Minibinder design against a Metallosphaera UPF0033 protein

The target was a UPF0033 domain-containing protein from Metallosphaera. Its site was a mostly helical surface with an adjoining cysteine-bearing loop, and the binder was an 86-residue helical minibinder.

Target sequence: MLFMELDLTGLCCAVPQLTLYSALKKLKPGMEIRIITDDKVVLERDIIPLLSTNDMDYSVKQDQDNFVVTAFKRY

Starting binder sequence: SPDETFRSFSPDDKLNFYLNMKEDVDNLERSIRSKGALSPELARLIDEFKKIVDGVDEDEVIPVETLRELFIILVRIVALYRAFLQ

Folding the sequences together gives this model.
């Protein structure tokens, strides 16, 4: 499976939002993106809303101190 | 590049990103002040950010140049504050 991984750990404020927005523009149908953050605010304010705006399916799991978001672009 | 990404934003995405940066600077300023970390350079950067914000019309599409200027200042504020915390 083709996939992209985006490590946002240690980033705060608007930097994760900008980085994810840019990555999602490059994501093609059938590709998966895995997004990693250690910050719950980044997860809830920046990651989840942007995935929802892009109509992507996603799941969230916690791996130790990190949140790992796996998202898929259907079309 | 940040400019390329900003140019691709819809008007609503520009506004949302702008509002998030305002929130970030407000939270950073409160944290900086609470730790006694407000250096002259941090004070200058926060003031510069606020002056640009004072000129923004939120009823109009936020210009890419405005997003870029605010973002550069935000990144500088974060970098200086993190250096203080070490």
């Amino acid at each position: 499976m083709l996939f992209m991984e985006l490590d946002l750990t240690g980033l705060c404020c608007a930097v994760p939002q900008l980085t994810l927005y840019s990555a999602l523009k490059k994501l093609k149908p059938g590709m998966e993106i895995r997004i990693i953050t250690d910050d719950k605010v980044v997860l809830e304010r920046d990651i989840i809303p942007l995935l929802s705006t892009n109509d992507m399916d996603y799941s969230v799991k916690q791996d130790q101190d990190n949140f790992v978001v796996t998202a898929f672009k259907r079309y | 590049s940040p400019d390329e990404t900003f140019r691709s934003f819809s008007p609503d995405d520009k506004l949302n990103f702008y509002l998030n940066m305002k929130e970030d600077v407000d939270n950073l300023e409160r944290s900086i002040r609470s730790k006694g970390a407000l250096s002259p350079e941090l004070a200058r950067l926060i003031d510069e950010f606020k002056k640009i914000v004072d000129g923004v019309d939120e009823d109009e599409v936020i210009p890419v140049e405005t997003l870029r200027e605010l973002f550069i200042i935000l990144v500088r504020i974060v970098a200086l504050y993190r250096a203080f915390l070490q």

All structures and outcomes here came from computation, not from experiment.

In the starting model, binder F6, F9, F17 and F71 covered a hydrophobic patch formed by target A14, V15, L18 and Y21. On one side, binder S8 hydrogen-bonded to target K25; on the other, binder E23 and D24 formed salt bridges with target R45. Each round mutated the parent sequence, meaning the best design up to that point.

Round 1 made T5→D in helix 1, and the variant looked like a better binder than the parent sequence in the prediction. Aspartate kept threonine's packing against target L18, Y21 and S22 and added a salt bridge to target K25. That charge pairing probably explained the gain, which came even as binder D13 lost its hydrogen bond to target Y21. The mutation was carried forward.

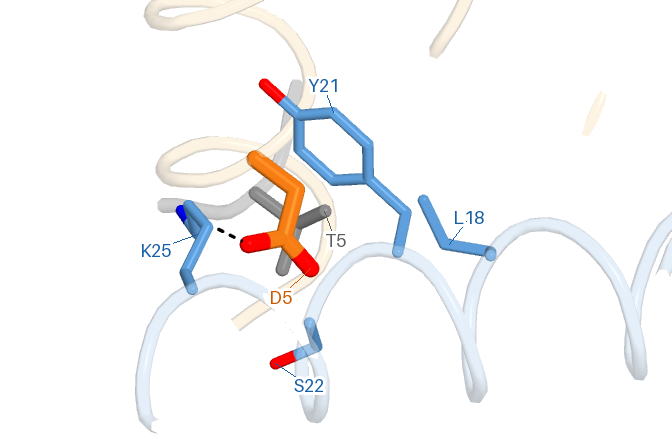
T5→D beside target L18, Y21, S22 and K25, with the old side chain gray, the new one orange and target residues blue. These views use one predicted model apiece and draw its polar contacts as dashes; the description keeps to bonds found in a majority of the models.

Round 2 combined F9→M/E29→D/V53→A/L74→I, and the variant was predicted to gain affinity. In the loop after helix 1, M9 kept phenylalanine's contact with target Y21 but not with L18. In helix 4, I74 only grazed target C13 and A14, whereas leucine had packed against C13. Binder positions 29 and 53 lay off the interface. Binder M21 newly met target A14, so repacking may have helped, but no single mutation could be credited. All four were kept.

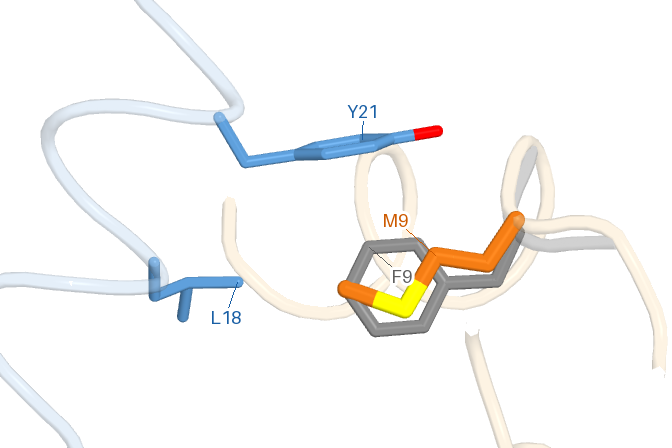
F9→M with target L18 and Y21.

In round 3, the D13→E/E65→K variant, set against the parent sequence, was modelled as a stronger binder. The longer E13 in helix 2 brushed target T53 as well as Y21, while position 65 in helix 4 remained out of contact. Nearby, binder M9 gained a backbone hydrogen bond with target Y21, and S8 traded a hydrogen bond to that ring for packing. These small shifts did not clearly explain the gain. Both mutations joined the parent sequence.

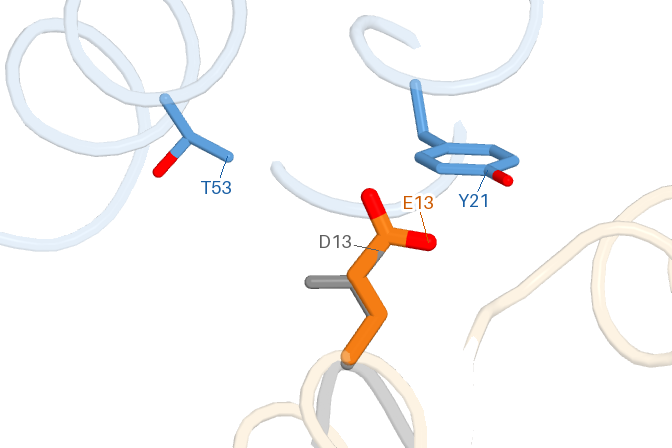
D13→E with target Y21 and T53.

In round 4, computed scoring placed E4→R/N20→Y far below the parent sequence. N20 in helix 2 had hydrogen-bonded to target Q17 and made a backbone hydrogen bond with R45; tyrosine merely rested against both. In helix 1, R4 lost glutamate's light touch on target K25. The lost bonds or the charge reversal near a lysine could have been responsible, and neither mutation was kept.

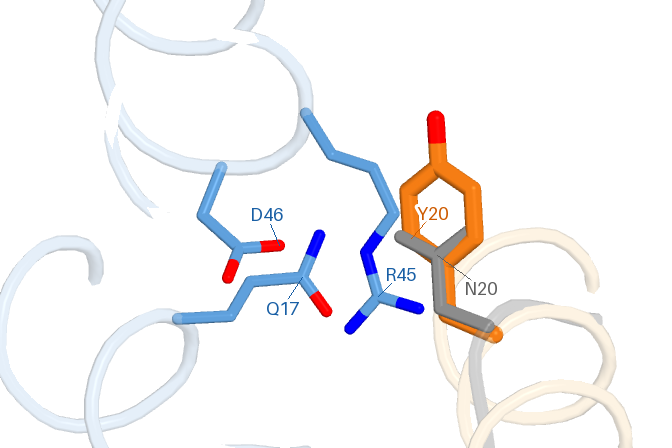
N20→Y with target Q17, R45 and D46.

Round 5 made M21→W, which, relative to the parent sequence, greatly weakened the predicted association. Methionine in helix 2 had lain against target A14, and with tryptophan no reliable complex emerged. The rigid indole was probably too bulky for a space that suited a flexible chain. M21 stayed.

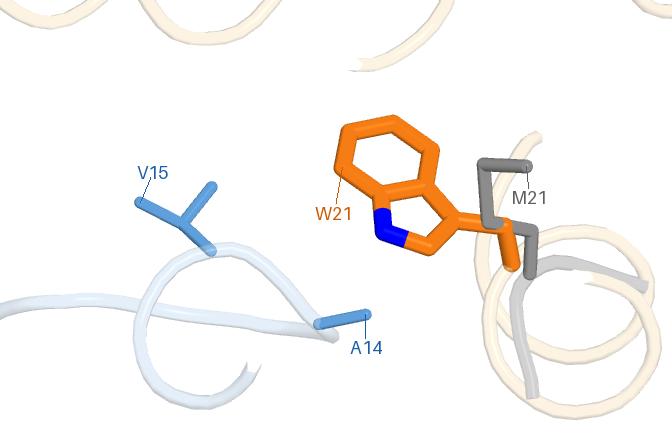
M21→W with target A14 and V15.

Round 6 tried P2→W/D5→Y/S8→Q/D24→L, which looked like a far worse binder in the prediction and was dropped. The variant could not be placed with confidence. In the parent sequence, P2 touched target L18, D5 and S8 held target K25, and D24 in helix 2 packed against target C13, hydrogen-bonded to the A14 backbone and paired with R45. Removing acids at both ends of the site was a plausible cause.

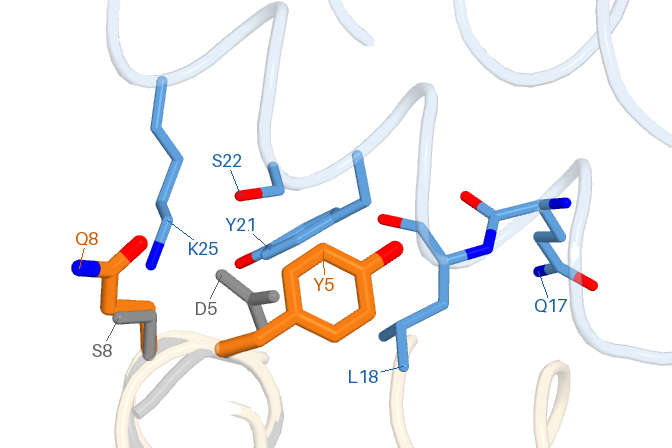
D5→Y and S8→Q, laid onto the earlier design's pose, with target Q17, L18, Y21, S22 and K25.

Round 7 introduced M9→I/E13→L, and the variant was expected to lose much of its affinity. I9 still packed against target Y21 but lacked methionine's backbone hydrogen bond, while L13 made fuller contact than glutamate had, against target Y21 and L50. The added hydrophobic contact did not rescue the pair, perhaps because a β-branched residue strained the loop or because the acid had been useful near a basic site. Both were discarded.

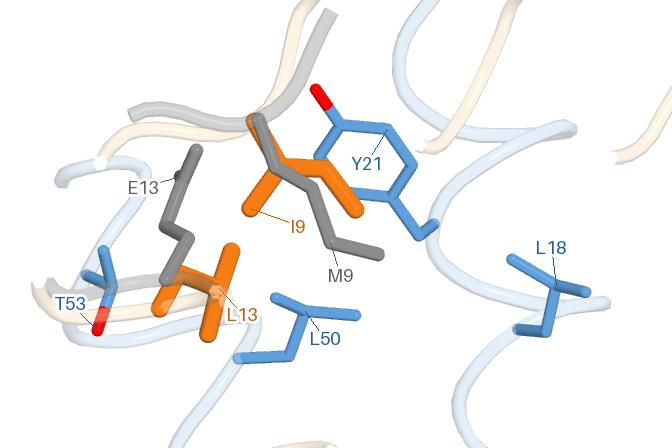
M9→I and E13→L with target L18, Y21, L50 and T53.

In round 8, the F6→L/K51→S variant, set against the parent sequence, was modelled as a roughly equivalent binder. The smaller L6 in helix 1 scarcely reached target L18, and binder P2 and D5 also lost their packing there. Position 51 in helix 3 made no lasting contact. Helix 1 apparently had some coverage of target L18 to spare. The parent sequence was unchanged.

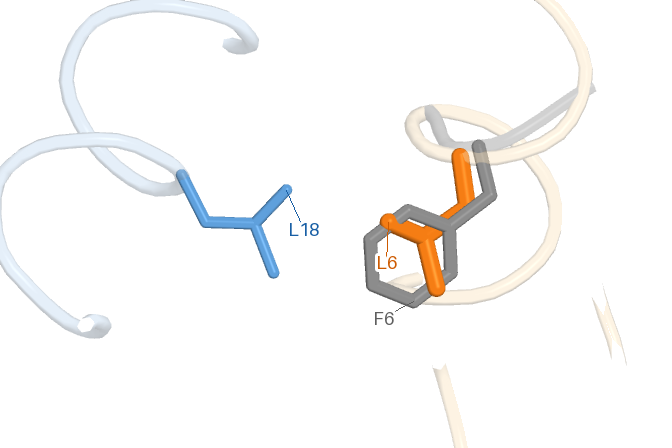
F6→L with target L18.

In round 9, computed scoring put P2→I about level with the parent sequence. Isoleucine lay against target L18 as proline had, suggesting that either nonpolar residue could serve at the start of helix 1. Proline was retained.

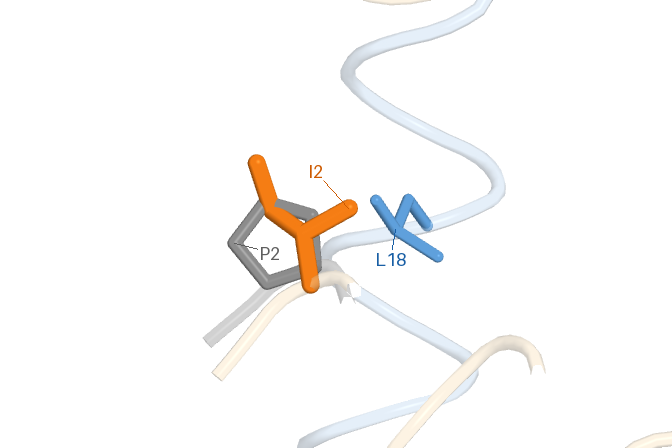
P2→I with target L18.

Round 10 made F17→Y/E23→D/D24→P/L28→Y, which sharply weakened the predicted association relative to the parent sequence. No dependable binding geometry was found. All four positions lay in helix 2, where F17 had covered target A14, Q17 and L18, both acids had engaged target R45, and L28 had met target C13. Proline removed a carboxylate and may have distorted the helix, though its effect could not be separated from the others. The set was rejected.

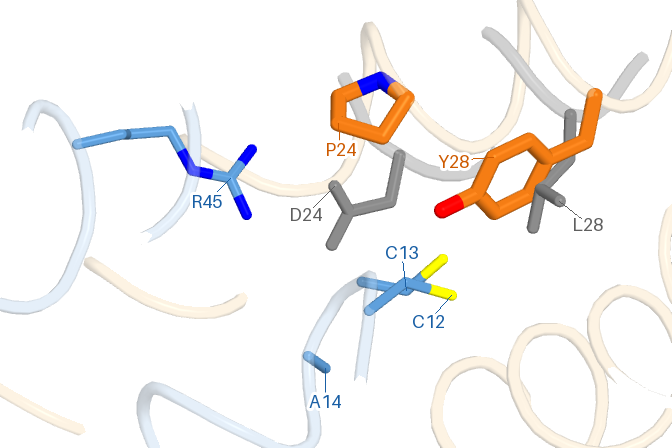
D24→P and L28→Y, laid onto the earlier design's pose, with target C12, C13, A14 and R45.

Round 11 tested D24→R alone, and in the model it looked like a much worse binder than the parent sequence. Its placement on the target was uncertain. Aspartate had accepted a hydrogen bond from the target A14 backbone and paired with R45. An arginine side chain could do neither, and probably brought both crowding and repulsion. D24 was kept.

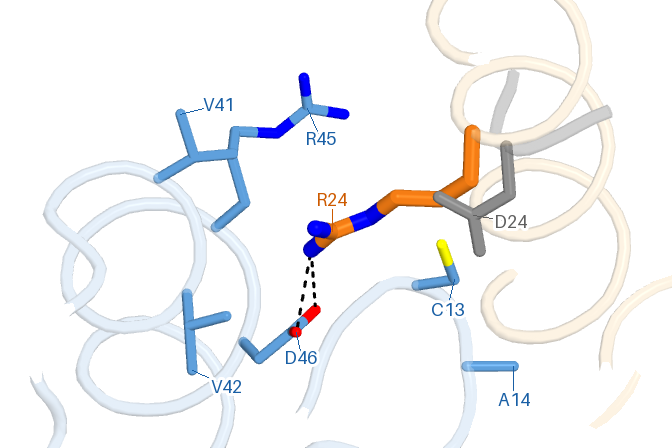
D24→R with target C13, A14, V41, V42, R45 and D46.

Round 12 combined D5→Y/F17→Y/F71→Y/R82→L, and the variant was predicted to lose affinity heavily. It yielded no trustworthy complex, even with binder D24 intact. The mutations removed the acid facing target K25 and the helix 4 arginine that had bonded to the target G10 backbone. They also added hydroxyls to both rings covering target A14 and L18, where burying polar groups was likely costly. None was adopted.

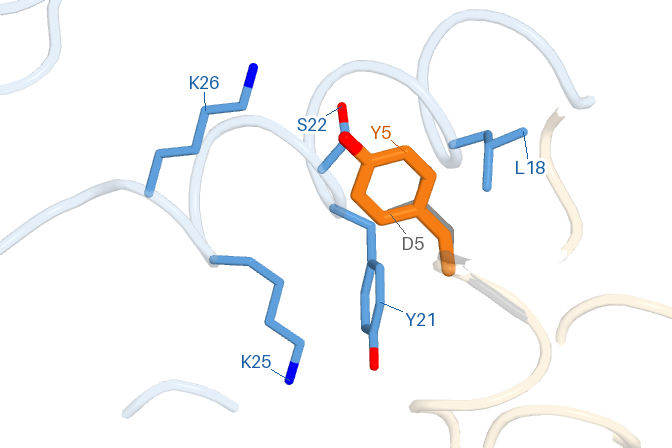
D5→Y with target L18, Y21, S22, K25 and K26.

In round 13, the D5→F/F17→H/D24→I/L28→V variant was computed to be a far weaker binder than the parent sequence and was set aside. With no reliable structure, the cause could only be inferred: hydrophobic residues replaced acids paired with target K25 and R45, a polar ring replaced phenylalanine over the hydrophobic patch, and the side chain reaching target C13 became shorter.

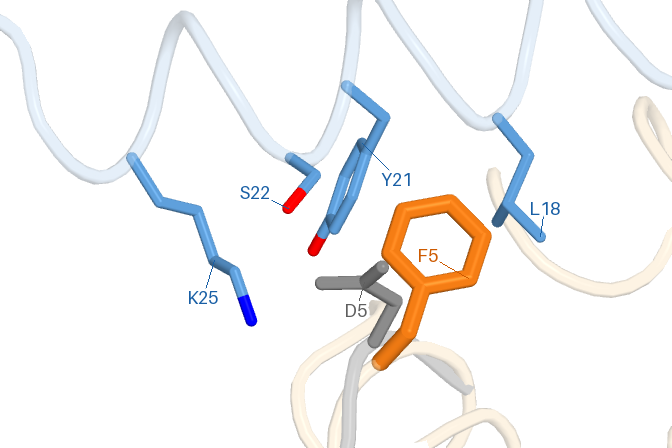
D5→F, laid onto the earlier design's pose, with target L18, Y21, S22 and K25.

In round 14, computed scoring ranked D5→Y/M9→Y/E13→R/D24→G far below the parent sequence. The binding mode was unresolved. The mutations removed salt-bridge partners of target K25 and R45 and placed larger residues around target Y21. Losing three acids while adding an arginine probably suited this basic site poorly, and glycine may have loosened helix 2. The parent sequence stood.

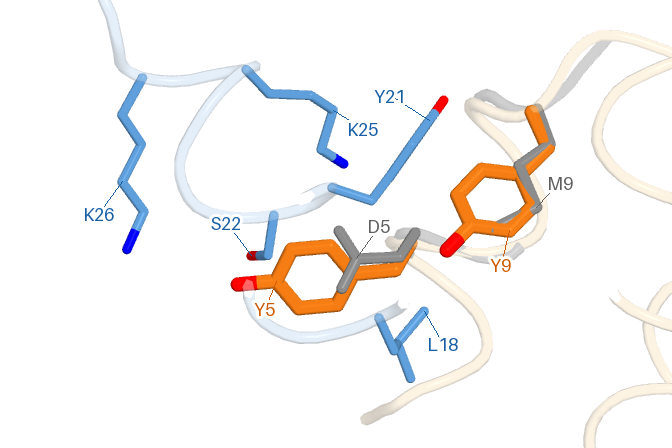
D5→Y and M9→Y, laid onto the earlier design's pose, with target L18, Y21, S22, K25 and K26.

Round 15 made E4→D/D26→R, which did not appreciably alter the predicted association relative to the parent sequence. Binder position 4 kept its charge and its glancing contact with target K25. Position 26 in helix 2 had no steady contact before or after, which probably explained why charge reversal was tolerated there. Neither mutation was taken up.

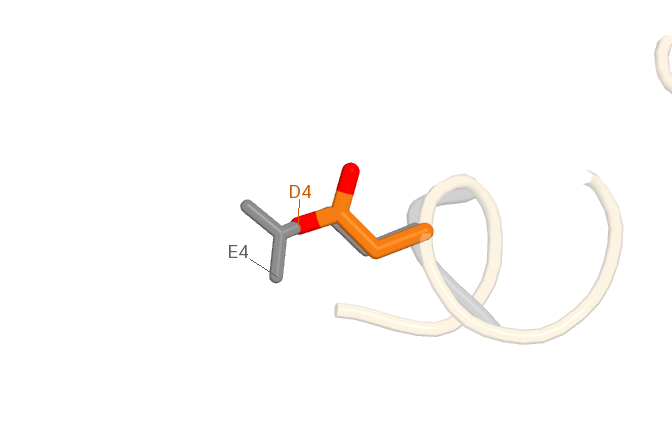
E4→D, with no target residue close enough to be drawn.

Round 16 tried E69→D, which looked like neither a better nor a worse binder than the parent sequence in the prediction. This helix 4 position kept its charge, and neither acid engaged the target. E69 remained.

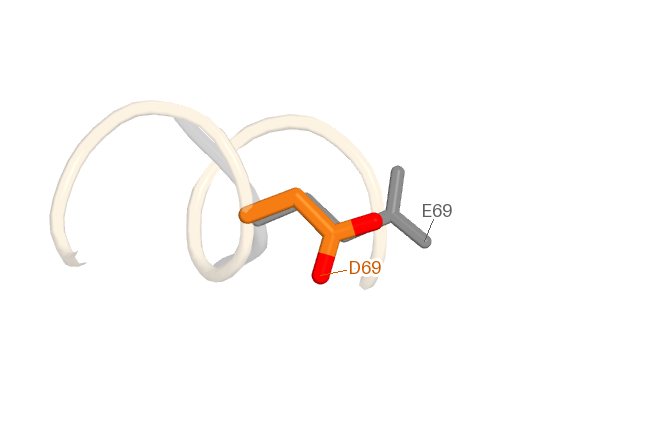
E69→D, with no target residue near enough to be shown.

The best design overall was the one from round 3, carrying T5→D/F9→M/D13→E/E29→D/V53→A/E65→K/L74→I. It was predicted to bind far better than the starting design, with a confidently modelled interface.

Final binder sequence: SPDEDFRSMSPDEKLNFYLNMKEDVDNLDRSIRSKGALSPELARLIDEFKKIADGVDEDEVIPVKTLRELFIIIVRIVALYRAFLQ

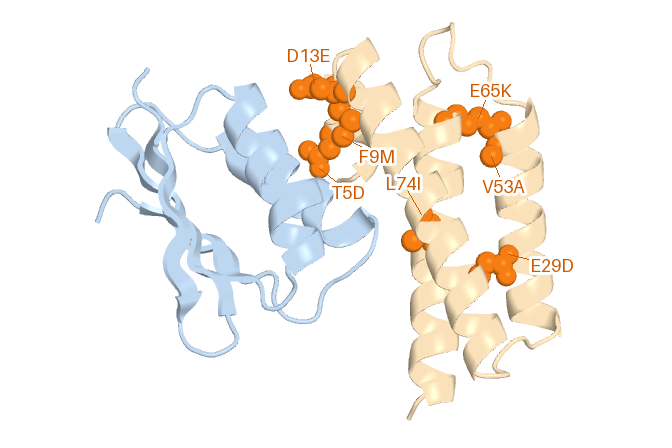
The whole final complex, with the target pale blue, the binder pale orange and side chains that differ from the start as orange spheres.

Taken together, the predictions favored a hydrophobic center flanked by acids. Binder D5 paired with target K25, and binder E23 and D24 with target R45; single mutations supported the aspartates at both 5 and 24. Between them, the favored design placed F17, F71 and a flexible M21 over the patch around target A14, with L28 and V78 against the target cysteines. Binder S8 and M9 held target Y21, N20 bonded to target Q17, and R82 reached the target G10 backbone. Apart from M21, these residues were changed only in groups or not at all, so their individual importance remained uncertain.

Binder positions 2 and 6 accepted other nonpolar residues, and several positions off the interface tolerated change. The predictions disfavored arginine at 24 and tryptophan at 21, along with every combination that removed D5 or D24, made the ring at 17 more polar, or gave up the hydrogen bonds at 9 or 20.